User: What chemical problem does this site on the ASCH domain-containing protein from Lactobacillales pose for a nanobody?

Target sequence: MQNSQAPETCEAWAFGDSKEMADELSGLVLEGLKTATSSAFEVYQVENEPIPTEGSYSIILDGNQEAVGIIQIQKVTTCAFNQVTEELAIAEGEGDRTLEYWRRVHEEFFRRHLATYGLSFNEEMLIVCEQFELVYAA

Starting nanobody: QVQLQESGGGLVQAGGSLRLSCAASGTIYEIILMGWYRQAPGKEREFVATISEDGTPLYADSVKGRFTISRDNAKNTVYLQMNSLKPEDTAVYYCAVLFLAELVLLYWGQGTQVTVSS

Backbone model:
């Protein structure tokens, strides 16, 4: 199969579900404090979208929808919410970086996010865990 | 128009070495990253290695310590030195280049076959 001469564009998105979260979390990425993110596996299924693959790129937006950097996915794993480790919580870079903090804020977030799809949070739900590197800062 | 020219693939015995190269031409845009991905029969395309403009490399775990990526910015060329090759390294290797133009654009090469026999 011959590749097209037309290039691919990279997907652009913002973290979280508010301007404030997008600004805070993208800032953590730019500071090198956030090197991982978590999302609900079931949402990928409902949207009929593939989970991200190692080596793919994303443009990260701030709360004003402005591009602030490019990340490259390094590792993708899937685990149950209640099996998320302290190591992942540290890599996500939020709050005091404890697992207790991570579980509290992510349960709150997933309850809101899943509700927009008519879905419910439970502690055994599958989480897609992406580890990434910042490869360009705007 | 951007052109990516790959070379260096071939057939080699396990334990051997190959050096891939990919030259980017026909561009006035800033090149953010150059690198290599591979796809084995029946598998998804997977990341192998990339190198930023400043020379910082990233490697997939499966090749770290065996493969070395480098780049010659004056020639807009990326190289992959593949040592200690294993049959599981058999794949089509694709050059990938990420450009900063009006948009962030990802270009792919045509692919070059690497076959590692036991």
């Amino acid at each position: 199969m011959q590749n097209s001469q037309a290039p691919e564009t990279c997907e652009a998105w913002a973290f979280g579900d508010s301007k404030e979260m997008a600004d805070e979390l993208s800032g953590l990425v730019l500071e090198g404090l956030k090197t991982a993110t978590s999302s609900a596996f079931e949402v990928y299924q409902v949207e009929n979208e593939p989970i991200p693959t190692e080596g793919s790129y994303s443009i990260i937006l701030d709360g004003n929808q402005e591009a602030v950097g490019i990340i490259q996915i390094q590792k993708v794993t899937t685990c149950a919410f209640n099996q998320v480790t302290e190591e992942l919580a540290i890599a996500e870079g939020e709050g005091d970086r404890t697992l207790e903090y991570w579980r509290r804020v992510h349960e709150e977030f997933f309850r809101r996010h899943l509700a927009t799809y008519g879905l419910s949070f439970n502690e055994e739900m599958l989480i897609v865990c992406e580890q990434f590197e910042l490869v360009y800062a705007a | 128009q951007v052109q990516l020219q790959e070379s260096g693939g071939g057939l080699v015995q396990a334990g051997g070495s190959l050096r891939l190269s990919c030259a980017a031409s026909g561009t006035i845009y800033e090149i953010i990253l150059m690198g290599w991905y591979r796809q084995a029969p029946g598998k998804e395309r997977e990341f192998v290695a990339t190198i930023s403009e400043d020379g910082t490399p990233l490697y997939a775990d499966s090749v770290k310590g065996r493969f070395t990526i480098s780049r010659d910015n004056a020639k807009n060329t990326v190289y992959l030195q593949m040592n200690s090759l294993k049959p599981e390294d058999t794949a089509v290797y694709y050059c990938a280049v990420l450009f900063l133009a009006e948009l962030v654009l990802l270009y792919w090469g045509q692919g070059t076959q690497v076959t590692v026999s036991s």

Reply: A binder has to cover exposed hydrophobic side chains while accommodating the polar groups around them. The target's strands present Tyr57, Ile59, Ile70, Val135 and Tyr136 alongside Gln72, Gln74 and Glu133, and a loop adds Pro7 through Cys10. Numbering is sequential along each chain, not by an antibody scheme. None of these binders has been made or tested, so every structure and outcome is a prediction.

User: The first round makes V104I, L105I and L106F in CDR3. Val104 rests on the target's Ile59 and Ile70, and Leu105 on its Pro7. Leu106 covers target Tyr57 and shares a backbone hydrogen bond with Glu8. What happens?

Reply: Predicted affinity is far lower than at the start, and no reliable pose emerges. All three replacements are hydrophobic, so shape may matter here as well as greasiness.

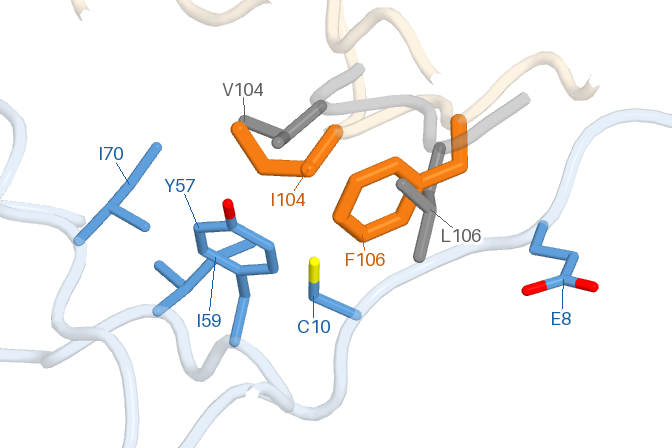
V104I and L106F near target Glu8, Cys10, Tyr57, Ile59 and Ile70, with old side chains gray, new ones orange and target residues blue. These views use one predicted model apiece and draw its polar contacts as dashes; the discussion ignores those that don't recur across predictions.

User: What about L58V, L100D and Y107R? Leu58 in CDR2 touches target Glu133, while Leu100 and Tyr107 in CDR3 touch target Tyr136 and Pro7, respectively.

Reply: The set is predicted to be severely damaging, leaving the binding mode uncertain. Putting charges against two rings could cost nonpolar packing, though no change is isolated.

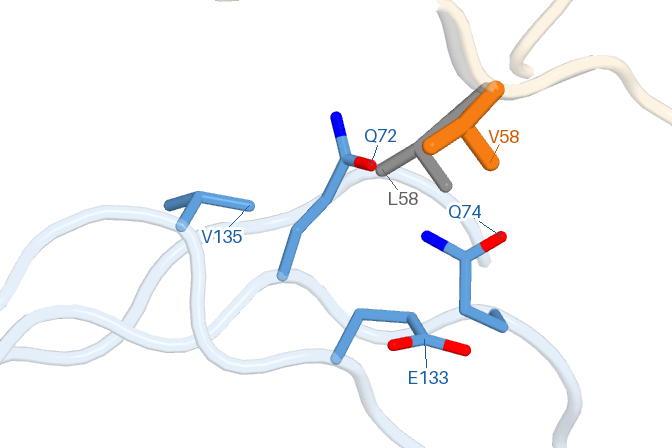
L58V, overlaid on the earlier pose, near target Gln72, Gln74, Glu133 and Val135.

User: Suppose Y107R comes with L100Y and L103G instead. Leu100 and Tyr107 have those same partners, and Leu103 grazes target Thr9.

Reply: This ranks far below the start, also without a dependable pose. The shared Arg107 is a suspect, but a bulkier residue at 100 or a floppier loop could also be responsible.

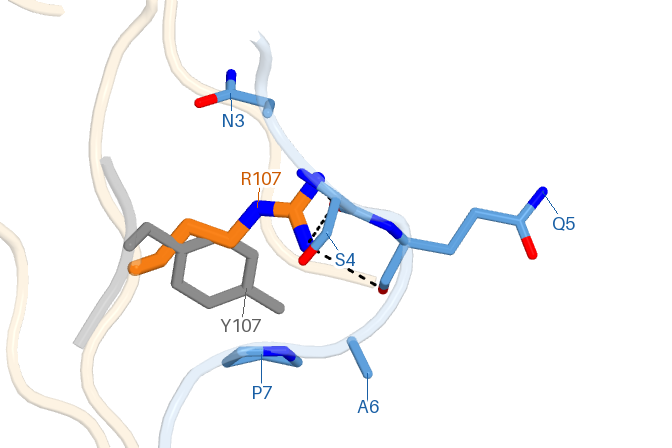
Y107R beside target Asn3, Ser4, Gln5, Ala6 and Pro7.

User: And L33V with T56R? Leu33 in CDR1 lies against target Tyr57 and Val135, and Thr56 in CDR2 has no lasting contact.

Reply: The pair is predicted to improve binding, and both changes carry forward. Val33 keeps both partners, while Arg56 forms a salt bridge with target Glu133 and a hydrogen bond to the Leu134 backbone. Binder Leu58 now meets target Gln72 and Gln74, although framework Tyr37 loses its hydrogen bond to target Tyr57. The new charge pair is a plausible reason, but Val33 may contribute.

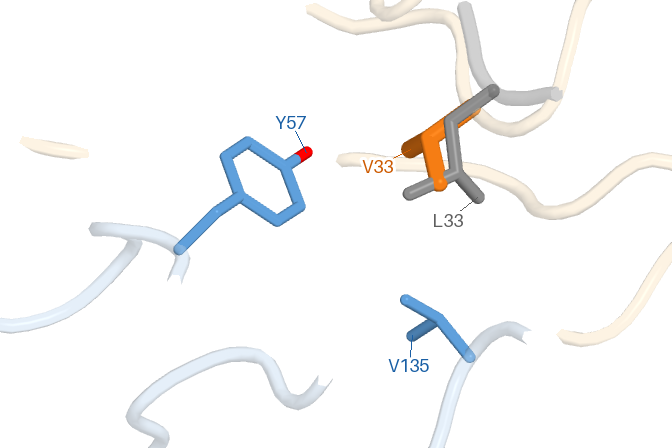
L33V beside target Tyr57 and Val135.

User: From that design, what do I32K and L106W do? Ile32 in CDR1 leans on target Tyr136, and Leu106 sits by target Glu8 and Tyr57.

Reply: They are predicted to impair binding heavily, with no trustworthy placement. Lysine brings charge to a nonpolar contact, and tryptophan may be too large for its spot.

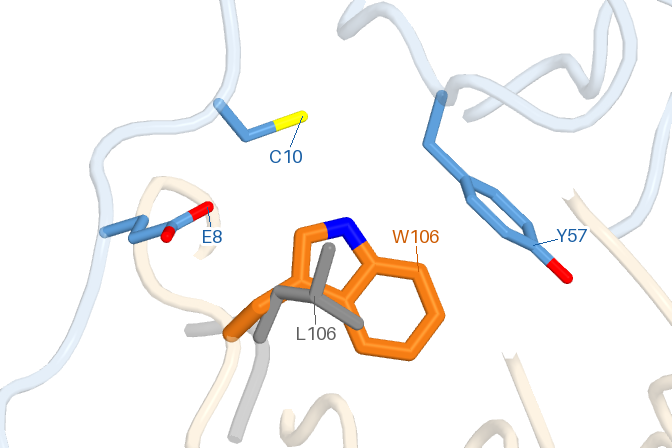
L106W near target Glu8, Cys10 and Tyr57.

User: How about I32M and Y107V, at the contacts with target Tyr136 and Pro7?

Reply: This ranks lower than the best design so far. Met32 reaches target Ile70 as well as Tyr136, and Val107 still meets Pro7. However, binder Leu100 loses Tyr136, and Leu58 loses both target glutamines. The extra reach may come at the expense of neighboring contacts.

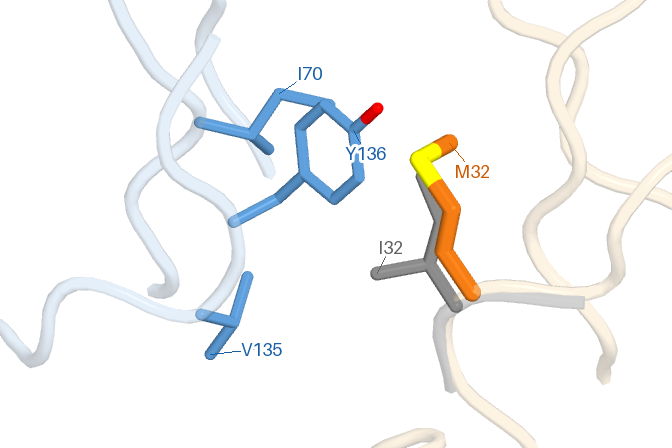
I32M near target Ile70, Val135 and Tyr136.

User: What of T50V and L98F? Thr50 in CDR2 hydrogen-bonds to target Gln72, and Leu98 in CDR3 packs against target Tyr57 and Ile70.

Reply: Predicted affinity is much lower, and the pose is unresolved. Valine lacks the hydroxyl for that bond, and phenylalanine may fit the hydrophobic patch poorly.

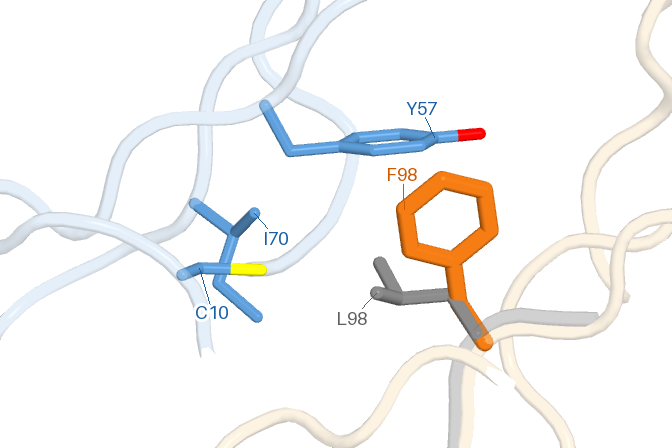
L98F, overlaid on the earlier pose, near target Cys10, Tyr57 and Ile70.

User: Take L103P and L106R. Leu103 only brushes target Thr9, while Leu106 engages target Glu8 and Tyr57.

Reply: They are predicted to be tolerated, ranking about level, and are not kept. Pro103 packs against Thr9. Arg106 preserves the backbone bond and Tyr57 contact, adding a salt bridge to Glu8 and a hydrogen bond to the target's Gly55 backbone. The cost of stripping water from charged groups may offset those gains.

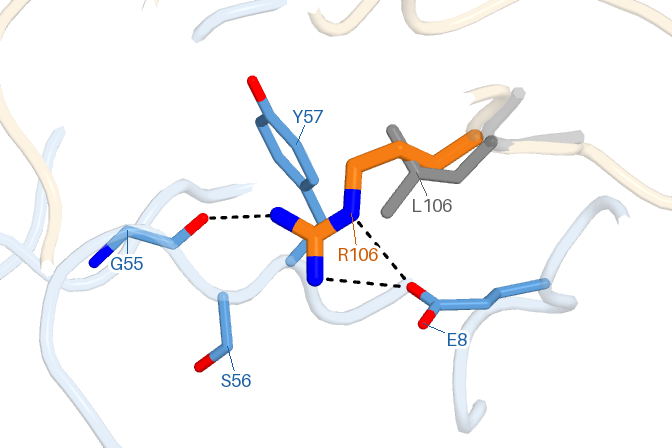
L106R near target Glu8, Gly55, Ser56 and Tyr57.

User: What follows from L58S and A101G? Leu58 lies on target Gln72 and Gln74, and Ala101 in CDR3 has no stable partner.

Reply: They are predicted to boost binding, and both are kept. Ser58 hydrogen-bonds to target Gln74 and Glu133, while Gly101 stays out of contact. Binder Leu105 picks up target Thr9, and Arg56 gives up its bond to target Leu134. A small hydroxyl probably suits this polar patch better than leucine, though glycine could also help the loop settle.

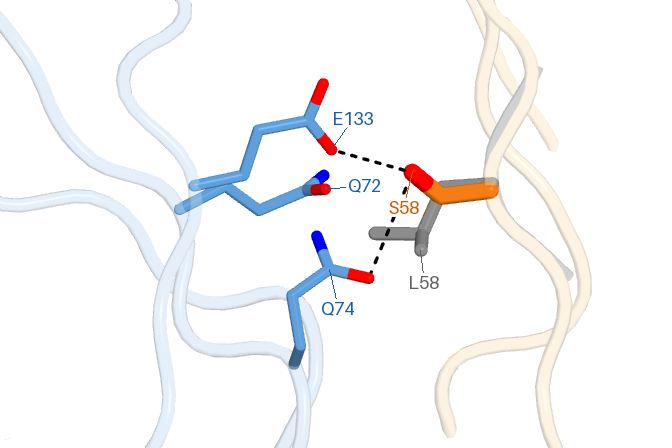
L58S among target Gln72, Gln74 and Glu133.

User: On that background, consider L105R and L106E. Leu105 touches target Pro7 and Thr9, and Leu106 still adjoins target Glu8 and Tyr57.

Reply: The variant is predicted to diminish binding. Arg105 keeps Pro7 but loses Thr9. Glu106 retains the backbone bond and Tyr57 contact, yet puts a negative charge near Glu8. Repulsion may outweigh the hydrogen bonds gained elsewhere, from binder Val104 to target Cys10 and from binder Arg56 to target Leu134.

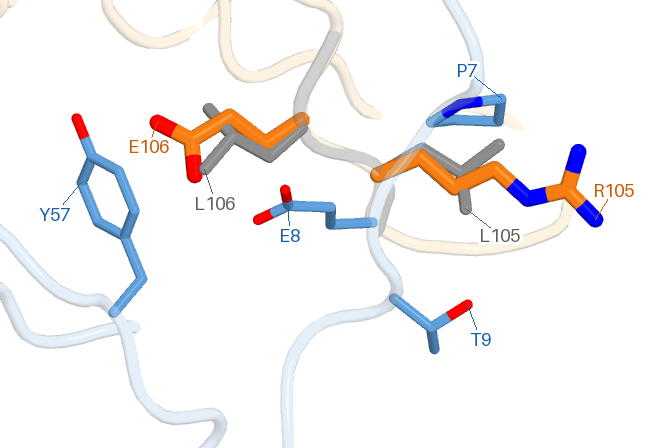
L106E and L105R near target Pro7, Glu8, Thr9 and Tyr57.

User: And V33G, T50G and L106F? Val33 touches target Tyr57 and Val135, Thr50 bonds to target Gln72, and Leu106 meets target Glu8 and Tyr57.

Reply: This ranks far lower. Gly33 scarcely reaches Tyr57, Gly50 has no steady partner, and binder Ser58 loses its bond to target Glu133. Phe106 keeps leucine's contacts, so the side chains removed by the glycines are the more visible explanation.

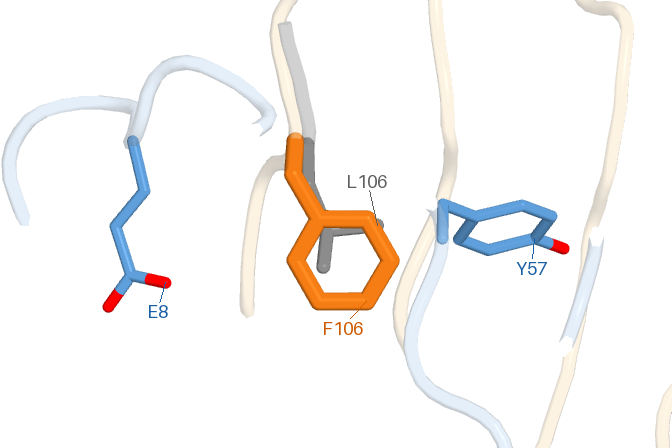
L106F beside target Glu8 and Tyr57.

User: What about E30I and L98W? Glu30 in CDR1 skims target Tyr136, and Leu98 now rests on target Tyr57.

Reply: The pair is predicted to be highly damaging and yields no convincing pose. Tryptophan may crowd the patch, but the effect of Ile30 cannot be separated out.

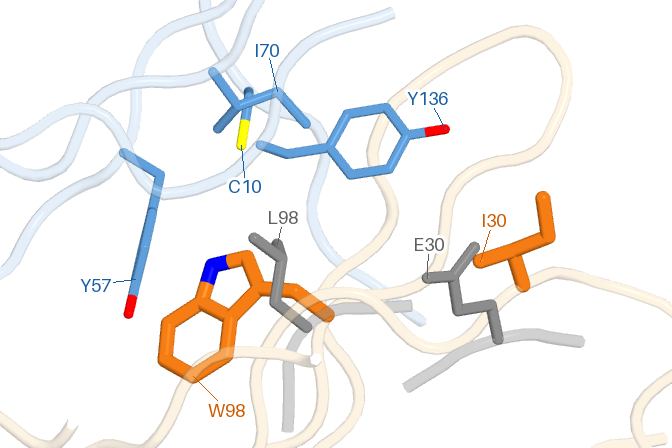
L98W and E30I near target Cys10, Tyr57, Ile70 and Tyr136.

User: How do V33L and L98I fare? Both old residues touch target Tyr57, and Val33 also touches target Val135.

Reply: Predicted affinity is far lower, with no settled pose. Leu33 was compatible with the starting interface, so suspicion leans toward Ile98, which branches closer to the backbone than leucine does.

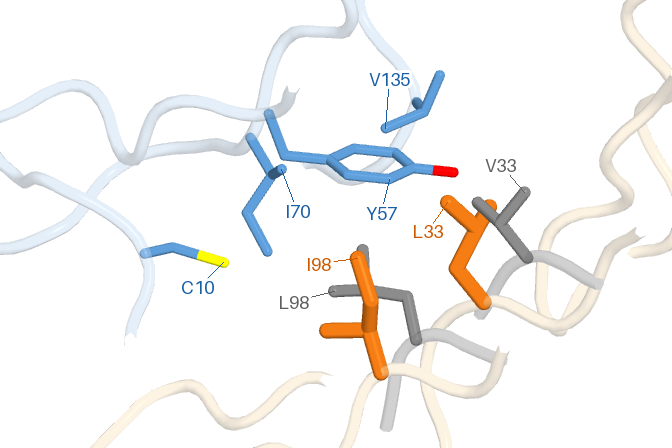
V33L and L98I near target Cys10, Tyr57, Ile70 and Val135.

User: Consider Y29S, S52T and L100V. Tyr29 in CDR1 and Ser52 in CDR2 have no consistent contacts, and Leu100 touches target Tyr136.

Reply: The trio is predicted to be advantageous and becomes the best design so far. Val100 meets both Ile70 and Tyr136 on the target, and binder Leu98 regains Ile70. Thr52 grazes target Val135, while Ser29 has no steady partner. The shorter valine may let CDR3 sit more snugly, though the credit belongs to the set.

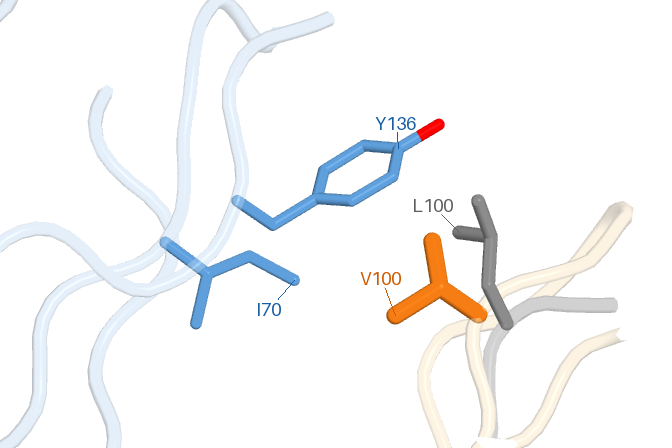
L100V beside target Ile70 and Tyr136.

User: From there, what do I32V and L98F do? Ile32 touches target Tyr136, and Leu98 spans target Tyr57 and Ile70.

Reply: They are predicted to impair binding sharply. Val32 keeps Tyr136, and Phe98 keeps both partners and adds target Cys10, which binder Val104 loses. The ring may displace its neighbor, but these contacts hardly explain so large a drop.

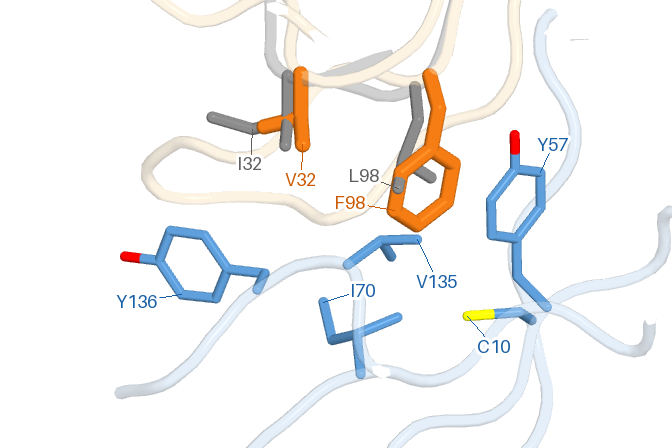
L98F and I32V near target Cys10, Tyr57, Ile70, Val135 and Tyr136.

User: And L98N with L106I? Leu98 covers target Tyr57 and Ile70, and Leu106 has its usual contacts with target Glu8 and Tyr57.

Reply: This ranks much lower. Asn98 keeps Tyr57, but both it and binder Val100 lose Ile70. Ile106 preserves its contacts and adds target Cys10, which also forms a backbone bond with binder Val104. Poorer coverage of hydrophobic Ile70 is a likely cost.

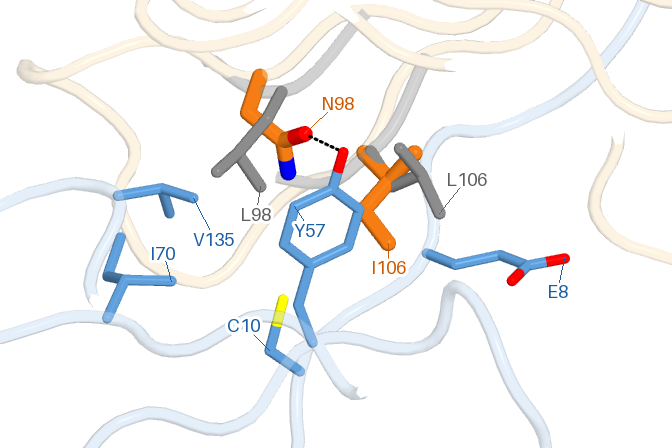
L106I and L98N near target Glu8, Cys10, Tyr57, Ile70 and Val135.

User: What about V33W, S58Y and L105V? Val33 touches target Tyr57 and Val135, Ser58 bonds to target Gln74 and Glu133, and Leu105 rests on target Pro7.

Reply: They are predicted to diminish binding greatly, and no credible pose remains. Large rings replacing two small residues may keep the surfaces from closing.

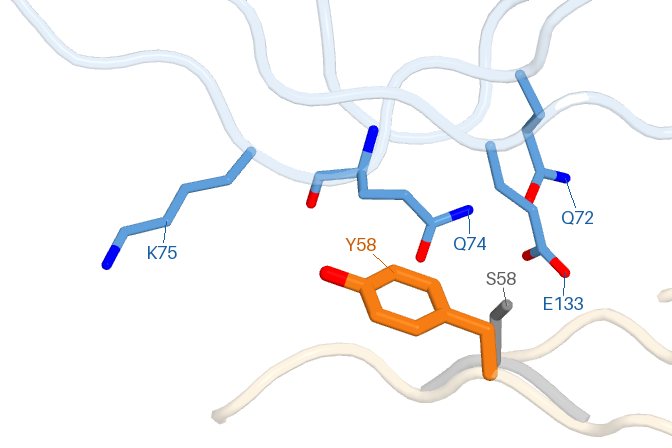
S58Y, overlaid on the earlier pose, near target Gln72, Gln74, Lys75 and Glu133.

User: Which design comes out best overall?

Reply: The one carrying Y29S, L33V, S52T, T56R, L58S, L100V and A101G. Its predicted affinity is far higher than the start's, and its interface is modelled with confidence.

Final nanobody: QVQLQESGGGLVQAGGSLRLSCAASGTISEIIVMGWYRQAPGKEREFVATITEDGRPSYADSVKGRFTISRDNAKNTVYLQMNSLKPEDTAVYYCAVLFVGELVLLYWGQGTQVTVSS

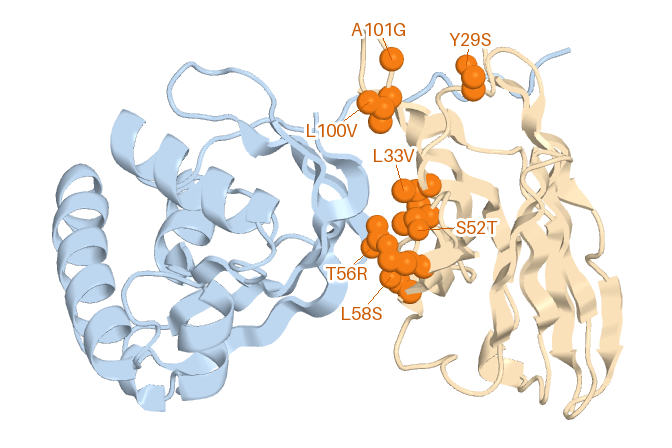
The whole final complex, with the target pale blue, the binder pale orange and side chains that differ from the start as orange spheres.

User: So what does this target want from a binder?

Reply: The predictions favor modest aliphatic side chains over the hydrophobic strands. Binder Ile32, Val33, Leu98, Val100 and Val104 together cover target Tyr57, Ile59, Ile70, Val135 and Tyr136. Leucine looks especially worth keeping at 98, since every variant replacing it ranks far lower, though each carries another change.

At the polar edge, they favor binder Arg56 opposite target Glu133, and small hydroxyl residues at 50 and 58 for target Gln72, Gln74 and Glu133. Along the target's loop, binder Leu105 and Tyr107 cover Pro7, while the backbone at 106 and framework Trp108 hydrogen-bond to Glu8. Position 106 appears to accept leucine or arginine. Framework Tyr37 and Phe47 complete the interface around target Gly55.

The predictions argue against large rings at binder positions 33, 58 and 98, glycine at 33 and 50, charges at 32, 100 and 107, and an acid facing target Glu8. Because the changes come in groups, each of these warnings is an inference.